Biochemist: The target is the Aphanomyces protein Aste57867_14469.

Target sequence: MVPPTTVICAGSAMEALLGGPDLVAYAQDAANAAKTKRMPLSHAMPGLFLAGAAPAKRLDLLQAHAISAVVNVGGGACPFPQAVEYLKIGVLDTGSTSMLPHFHATSDFIHRHVMEGRNVLVHCRGGFSRSPAVVAAYLVKYRRVSVDDALLVCRLGHPRSNPRANFLDDLHVFASSLE

Starting minibinder: MSEEKEEEVVEFYKKYYDYFINTQIEEAEEEGGKKLSPEEKLEIVEEVREEYKRGAKILLKILE

The predicted pose of the binder on its target:
Amino acid sequence: MVPPTTVICAGSAMEALLGGPDLVAYAQDAANAAKTKRMPLSHAMPGLFLAGAAPAKRLDLLQAHAISAVVNVGGGACPFPQAVEYLKIGVLDTGSTSMLPHFHATSDFIHRHVMEGRNVLVHCRGGFSRSPAVVAAYLVKYRRVSVDDALLVCRLGHPRSNPRANFLDDLHVFASSLE
Amino acid sequence: MSEEKEEEVVEFYKKYYDYFINTQIEEAEEEGGKKLSPEEKLEIVEEVREEYKRGAKILLKILE
């Protein structure tokens, strides 16, 4: 008896990503994997990372990912000024602060370094609100995606990305001003 | 956009797929105060699959 030939997939690579009919086995493997590793740095896209303050304090992680530019959004000290170029923005993570006045400067900084072939980290204290908002603003301005699409890209690379409502309002105002 | 570019995006997202699923499970268990059943975990995996399909199309546009 000849075993069945593996079907050559004619569909998109996206349909192959999940392995289709083996979702139950995958769900079991995912539950087991949750017990084994923390994610050290997250990507929004190749070359653009986001995080909280703890990974940003580890020079070994920055070097391992060839990060040479950092946007620090209210996340404390900039400890490695001889190794990376910093842009520091002092914005508190509260419902009464605005990111809007900073989005051009942060987006322009990210774009310049990305166009020079450098890897960029955007971080805040927690990595949940301010840094995803800054990354989303960049994607809206320079990659021409909607706010919702930019936030999805942030979430897929950094699942706890959840900018505060006032920062979401700021992103929508920013996006409208670029039209 | 070639099939090669689609495969590059898929390979990029494979690095985060397990992490994303595990984070969604953890958030749901935190909100509900109890562990999820295998069936509830499968629902999360199916939702993540659809989000990743949509996200991959967006990332392809970003990288063009």

Structural biologist: Every structure and binding outcome here is computed by a model, not measured.

Biochemist: Round one edits the starting template with Y16R, R49V and L63Y. In helix 1, binder Y16 touches target M39 and G157 and hydrogen-bonds to H43. In helix 2, R49 touches target L18, and L63 meets P46. Would you expect these edits to help engagement?

Structural biologist: No, they are predicted to hinder it severely, so the template stays. The model cannot place this variant reliably. Losing tyrosine's ring and hydrogen bonds may matter, but no edit is isolated.

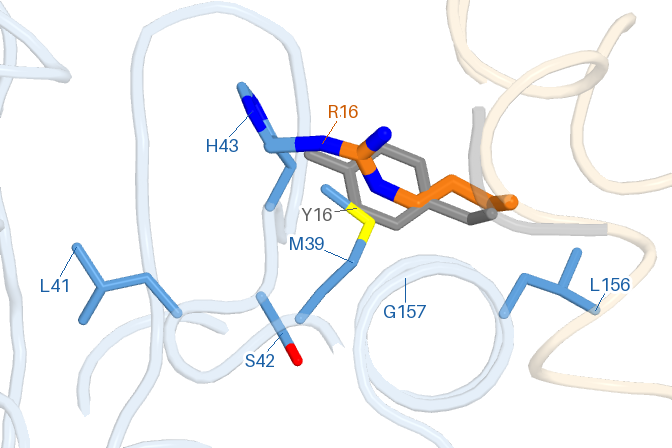
Y16R near target M39, H43 and G157, with the old side chain gray, the new one orange and target residues blue. In every panel, a dashed line is a polar contact in that particular model; the discussion ignores those that don't recur across predictions.

Biochemist: F20S replaces a helix 1 ring lying against target R155, L156 and P159. Does it retain, exceed or fall short of the template's binding?

Structural biologist: It roughly retains the predicted binding, and the template stays. Serine only grazes target P159, suggesting the ring contributes little overall.

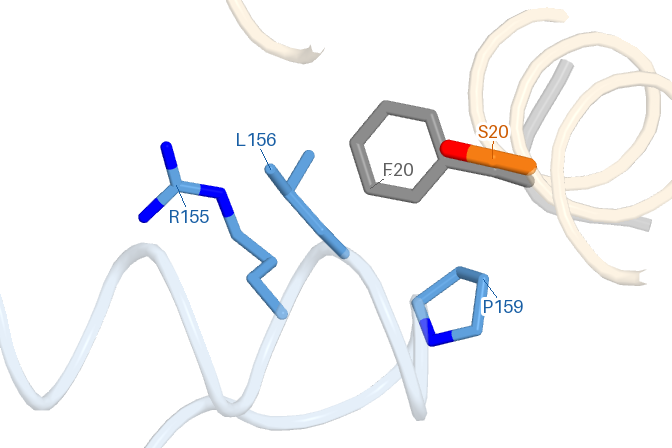
F20S beside target R155, L156 and P159.

Biochemist: Next come V10L and L63A. V10, in helix 1, touches target A13, M14 and L17, while L63 meets P46. Do they weaken or strengthen association?

Structural biologist: They weaken it in the prediction and are dropped. L10 merely brushes target M14 and L18, A63 has no stable contact, and binder Y17 and R49 lose target L18. Looser hydrophobic packing is a plausible cause.

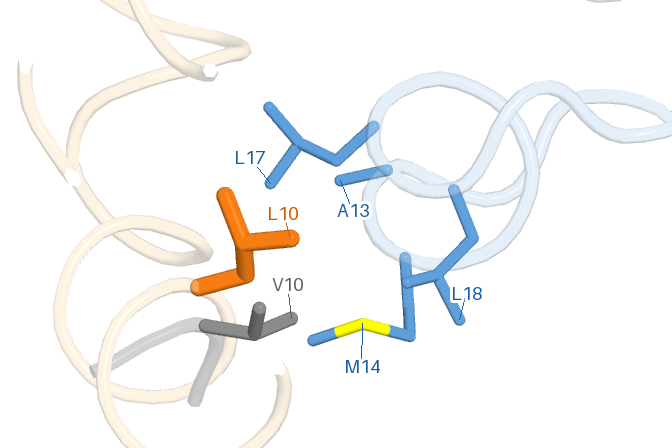
V10L beside target A13, M14, L17 and L18.

Biochemist: F20W puts a larger ring where phenylalanine meets target R155, L156 and P159. Does it push affinity up or down?

Structural biologist: Down, by the model, so we keep the template. Tryptophan touches the same residues, but binder E51 loses its salt bridge to target R155. The extra bulk may disturb that pairing.

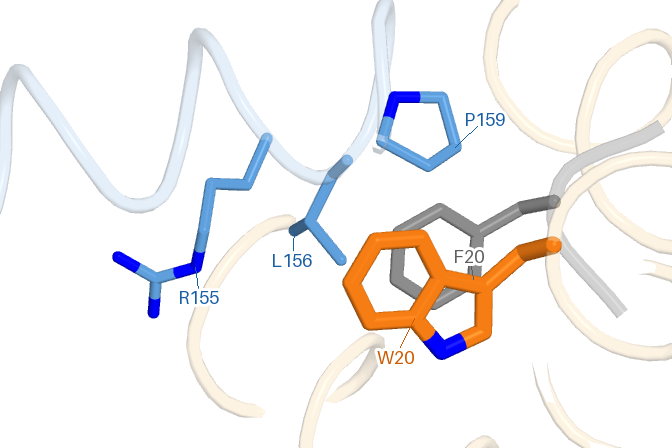
F20W beside target R155, L156 and P159.

Biochemist: P38L changes a helix 2 proline with no lasting target contact. Is this a stronger or weaker candidate?

Structural biologist: Stronger, the model suggests, and it becomes the template. Leucine reaches target A27 and Q28, probably adding useful nonpolar contact.

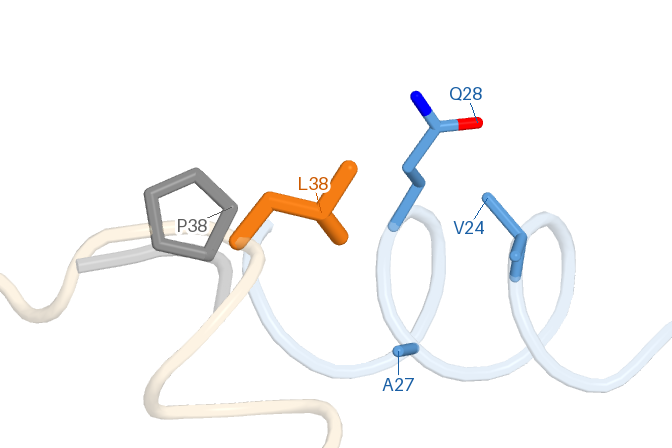
P38L near target V24, A27 and Q28.

Biochemist: Now F20S, N22L and E51D. F20 lies against target R155, L156 and P159, N22 in helix 1 skims A30 and A33, and E51 in helix 2 pairs with R155. Which binds more tightly, variant or template?

Structural biologist: The template, by a large predicted margin, so it stays. S20 grazes target P159, L22 touches A30 and T36, and D51 meets L152 without the salt bridge. Binder L38 also loses target A27. Aspartate may be too short to reach the arginine, though the blame could be shared.

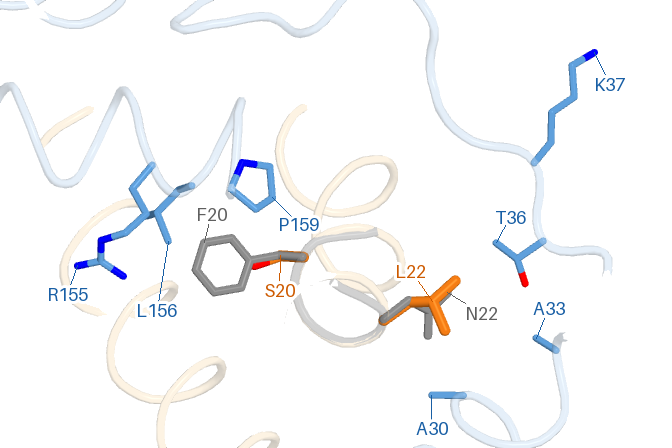
N22L and F20S near target A30, T36, R155 and P159.

Biochemist: Would V10A, Y13A and L38P help engagement? V10 touches target A13, M14 and L17, Y13 in helix 1 touches L156, and L38 covers A27 and Q28.

Structural biologist: No, they should hinder it, and they are discarded. Binder A10 keeps target M14 and L17, but binder A13 and P38 make no stable contact. Undoing the helpful leucine probably contributes.

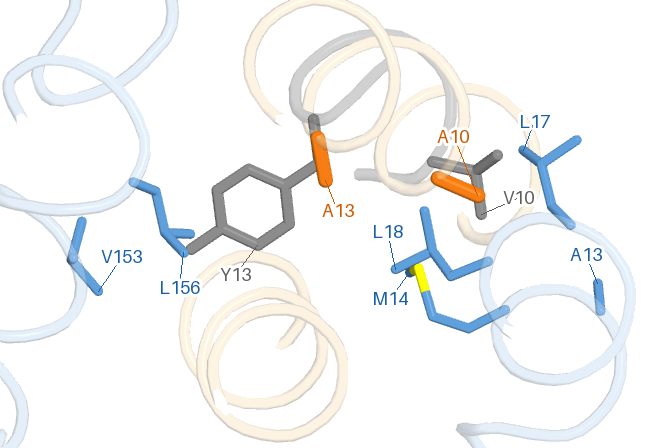
V10A and Y13A near target M14, L17 and L156.

Biochemist: Y52F alters a helix 2 tyrosine that rests on target L156 and hydrogen-bonds to its backbone. Is the template's binding retained, exceeded or reduced?

Structural biologist: Retained, as modelled, with no change of template. Phenylalanine still rests on L156, so the hydroxyl seems dispensable.

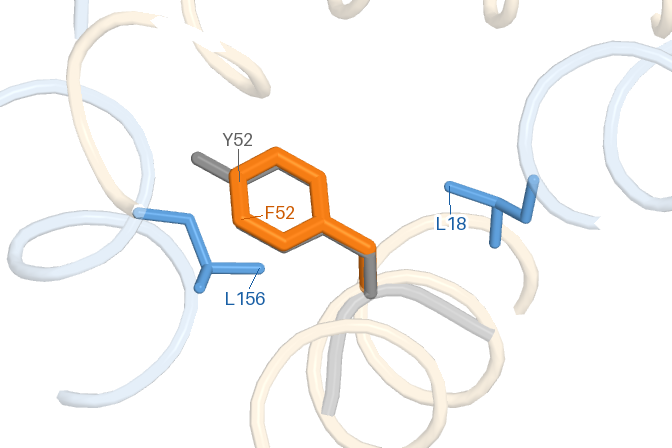
Y52F beside target L18 and L156.

Biochemist: K53, in helix 2, touches target L18. Does K53Y weaken or strengthen association?

Structural biologist: It is predicted to weaken it and is dropped. Tyrosine touches target M14 and L18, while binder I62 loses target L139. The ring may shift the helix, but the contacts leave the cause unclear.

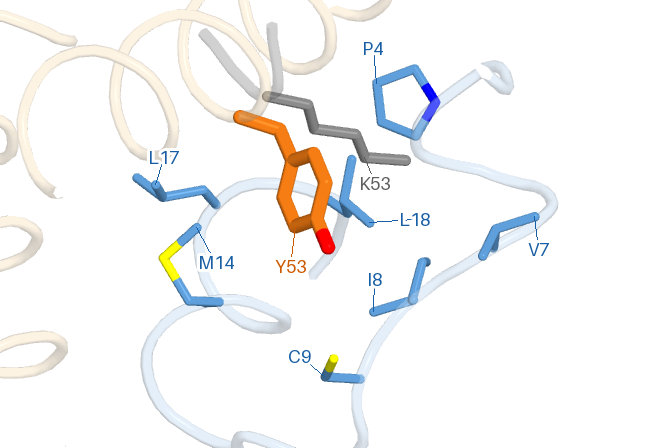
K53Y near target M14, L17 and L18.

Biochemist: Take F20N with E27M, both in helix 1. F20 contacts target R155, L156 and P159, and E27 now only skims R160. Does affinity go up or down?

Structural biologist: Predicted affinity goes up greatly, making this the template. N20 hydrogen-bonds to the backbone of target R155 and L156 and still touches P159. M27 and binder T23 lie against target R160, which gains salt bridges from binder E26 and E30. Asparagine's amide may suit that backbone better than a ring does, but neither edit can take sole credit.

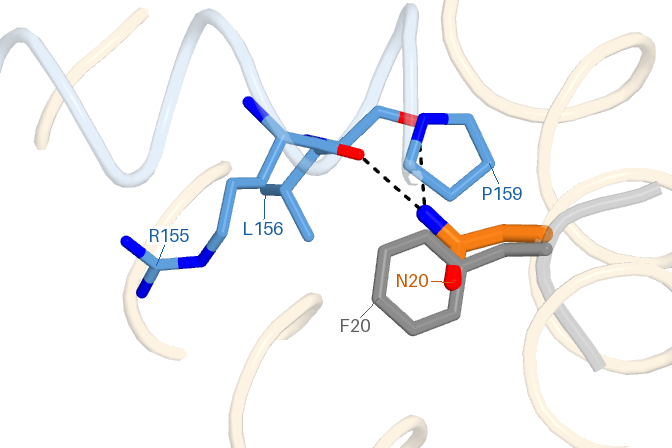
F20N beside target R155, L156 and P159.

Biochemist: L42V shortens a helix 2 side chain touching target L23. Stronger candidate or weaker?

Structural biologist: Neither, the prediction says, so L42 stays. Valine touches target V24 instead, perhaps trading one hydrophobic contact for another.

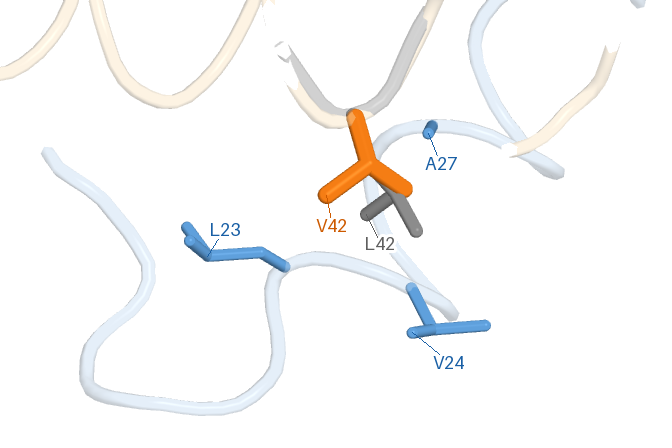
L42V near target L23, V24 and A27.

Biochemist: Compare V10L, Y52F and R54K with the template. V10 touches target A13, M14 and L17, Y52 touches and hydrogen-bonds to L156, and R54 in helix 2 meets L152. Which binds more tightly?

Structural biologist: Neither, as computed, and the template stands. L10 keeps target A13 and M14, F52 touches L18 and L156, and K54 keeps L152 while adding a salt bridge to D149. Small gains and losses may cancel.

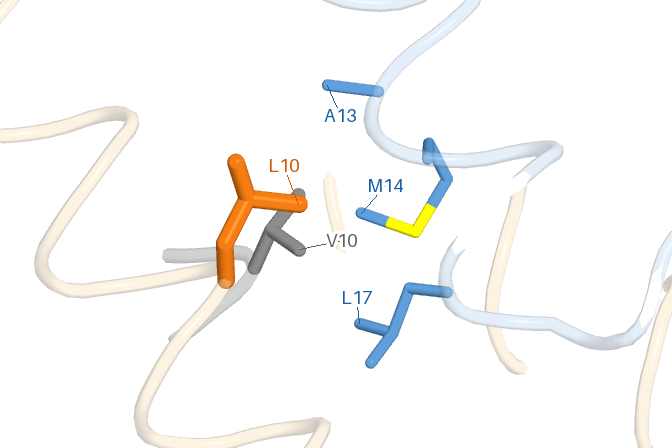
V10L beside target A13, M14 and L17.

Biochemist: I25, in helix 1, brushes target A30. Would I25W help engagement?

Structural biologist: No, predicted engagement seems unaffected, and I25 stays. Tryptophan covers target A27, A30 and A31, but binder V45 loses A27, possibly offsetting the gain.

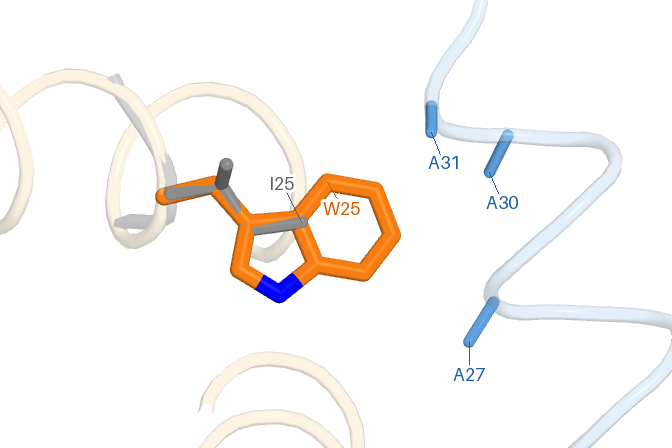
I25W beside target A27, A30 and A31.

Biochemist: E6, early in helix 1, grazes target C9. Does E6A retain, exceed or fall short of the template's binding?

Structural biologist: It retains the modelled binding and is not adopted. Alanine touches target A10, apparently too small a contact to matter.

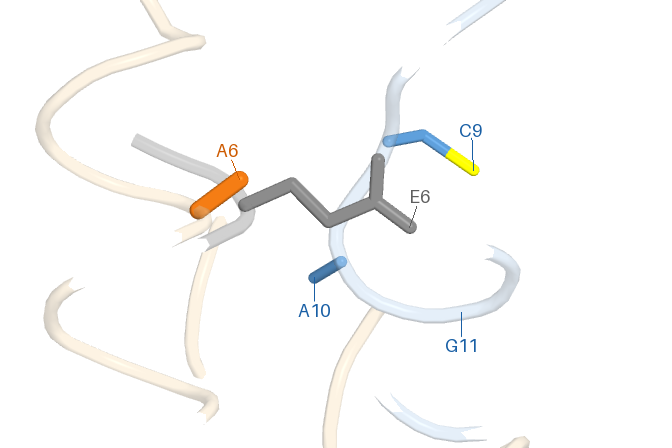
E6A near target C9, A10 and G11.

Biochemist: Consider Y13A, I21V and K53E. Y13 touches target L156, I21 in helix 1 touches Y26, and K53 meets L18 and forms a salt bridge with E15. Do they weaken or strengthen association?

Structural biologist: They are predicted to strengthen it and are kept. Binder A13 touches target M14, V21 keeps Y26, and E53 only brushes L18, losing the salt bridge. Binder F12 leaves target M45 and P46 for L156, perhaps using space the tyrosine vacates. Y13A also appears in an earlier losing combination, so its own effect is unresolved.

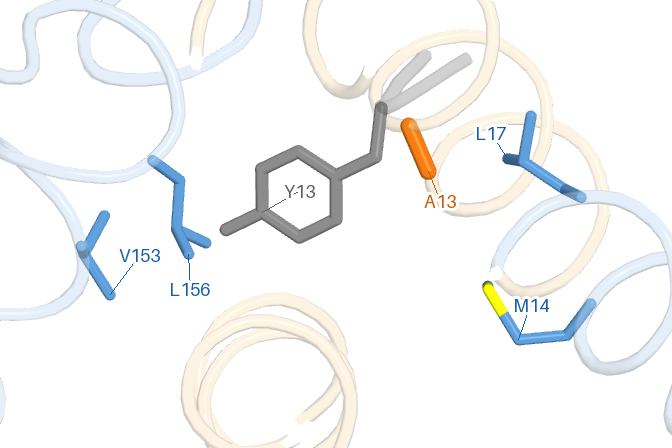
Y13A near target M14, L17, V153 and L156.

Biochemist: Which design comes out best overall?

Structural biologist: This last one, carrying Y13A, F20N, I21V, E27M, P38L and K53E, is predicted to bind far better than the start.

Final sequence: MSEEKEEEVVEFAKKYYDYNVNTQIEMAEEEGGKKLSLEEKLEIVEEVREEYERGAKILLKILE

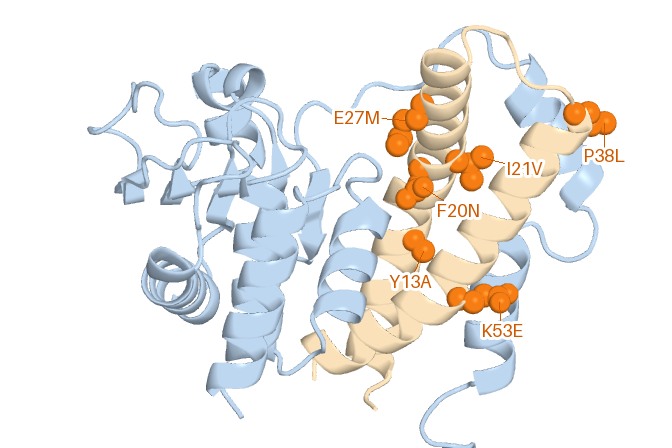
The final complex, target pale blue and binder pale orange, with side chains that differ from the start as orange spheres.

Biochemist: What does this target want from a binder?

Structural biologist: The predictions favor broad nonpolar contact from both helices, with well-placed polar groups. Binder Y16 sits against target M39 and H43, Y17 against L18 and Y26, and F12 and Y52 against L156. I58, L59, I62 and L63 extend the hydrophobic surface, though none is tested alone. Leucine at binder 38, facing target A27 and Q28, is the one isolated gain.

Around target R155 to R160, the model favors asparagine at binder 20 together with methionine at 27, with E26, E30 and E51 pairing with the arginines. It tolerates valine at 42 and phenylalanine at 52. It disfavors tryptophan at 20, tyrosine at 53 and proline at 38, and suggests caution over replacing Y16, E51 or L63, each changed only in losing combinations.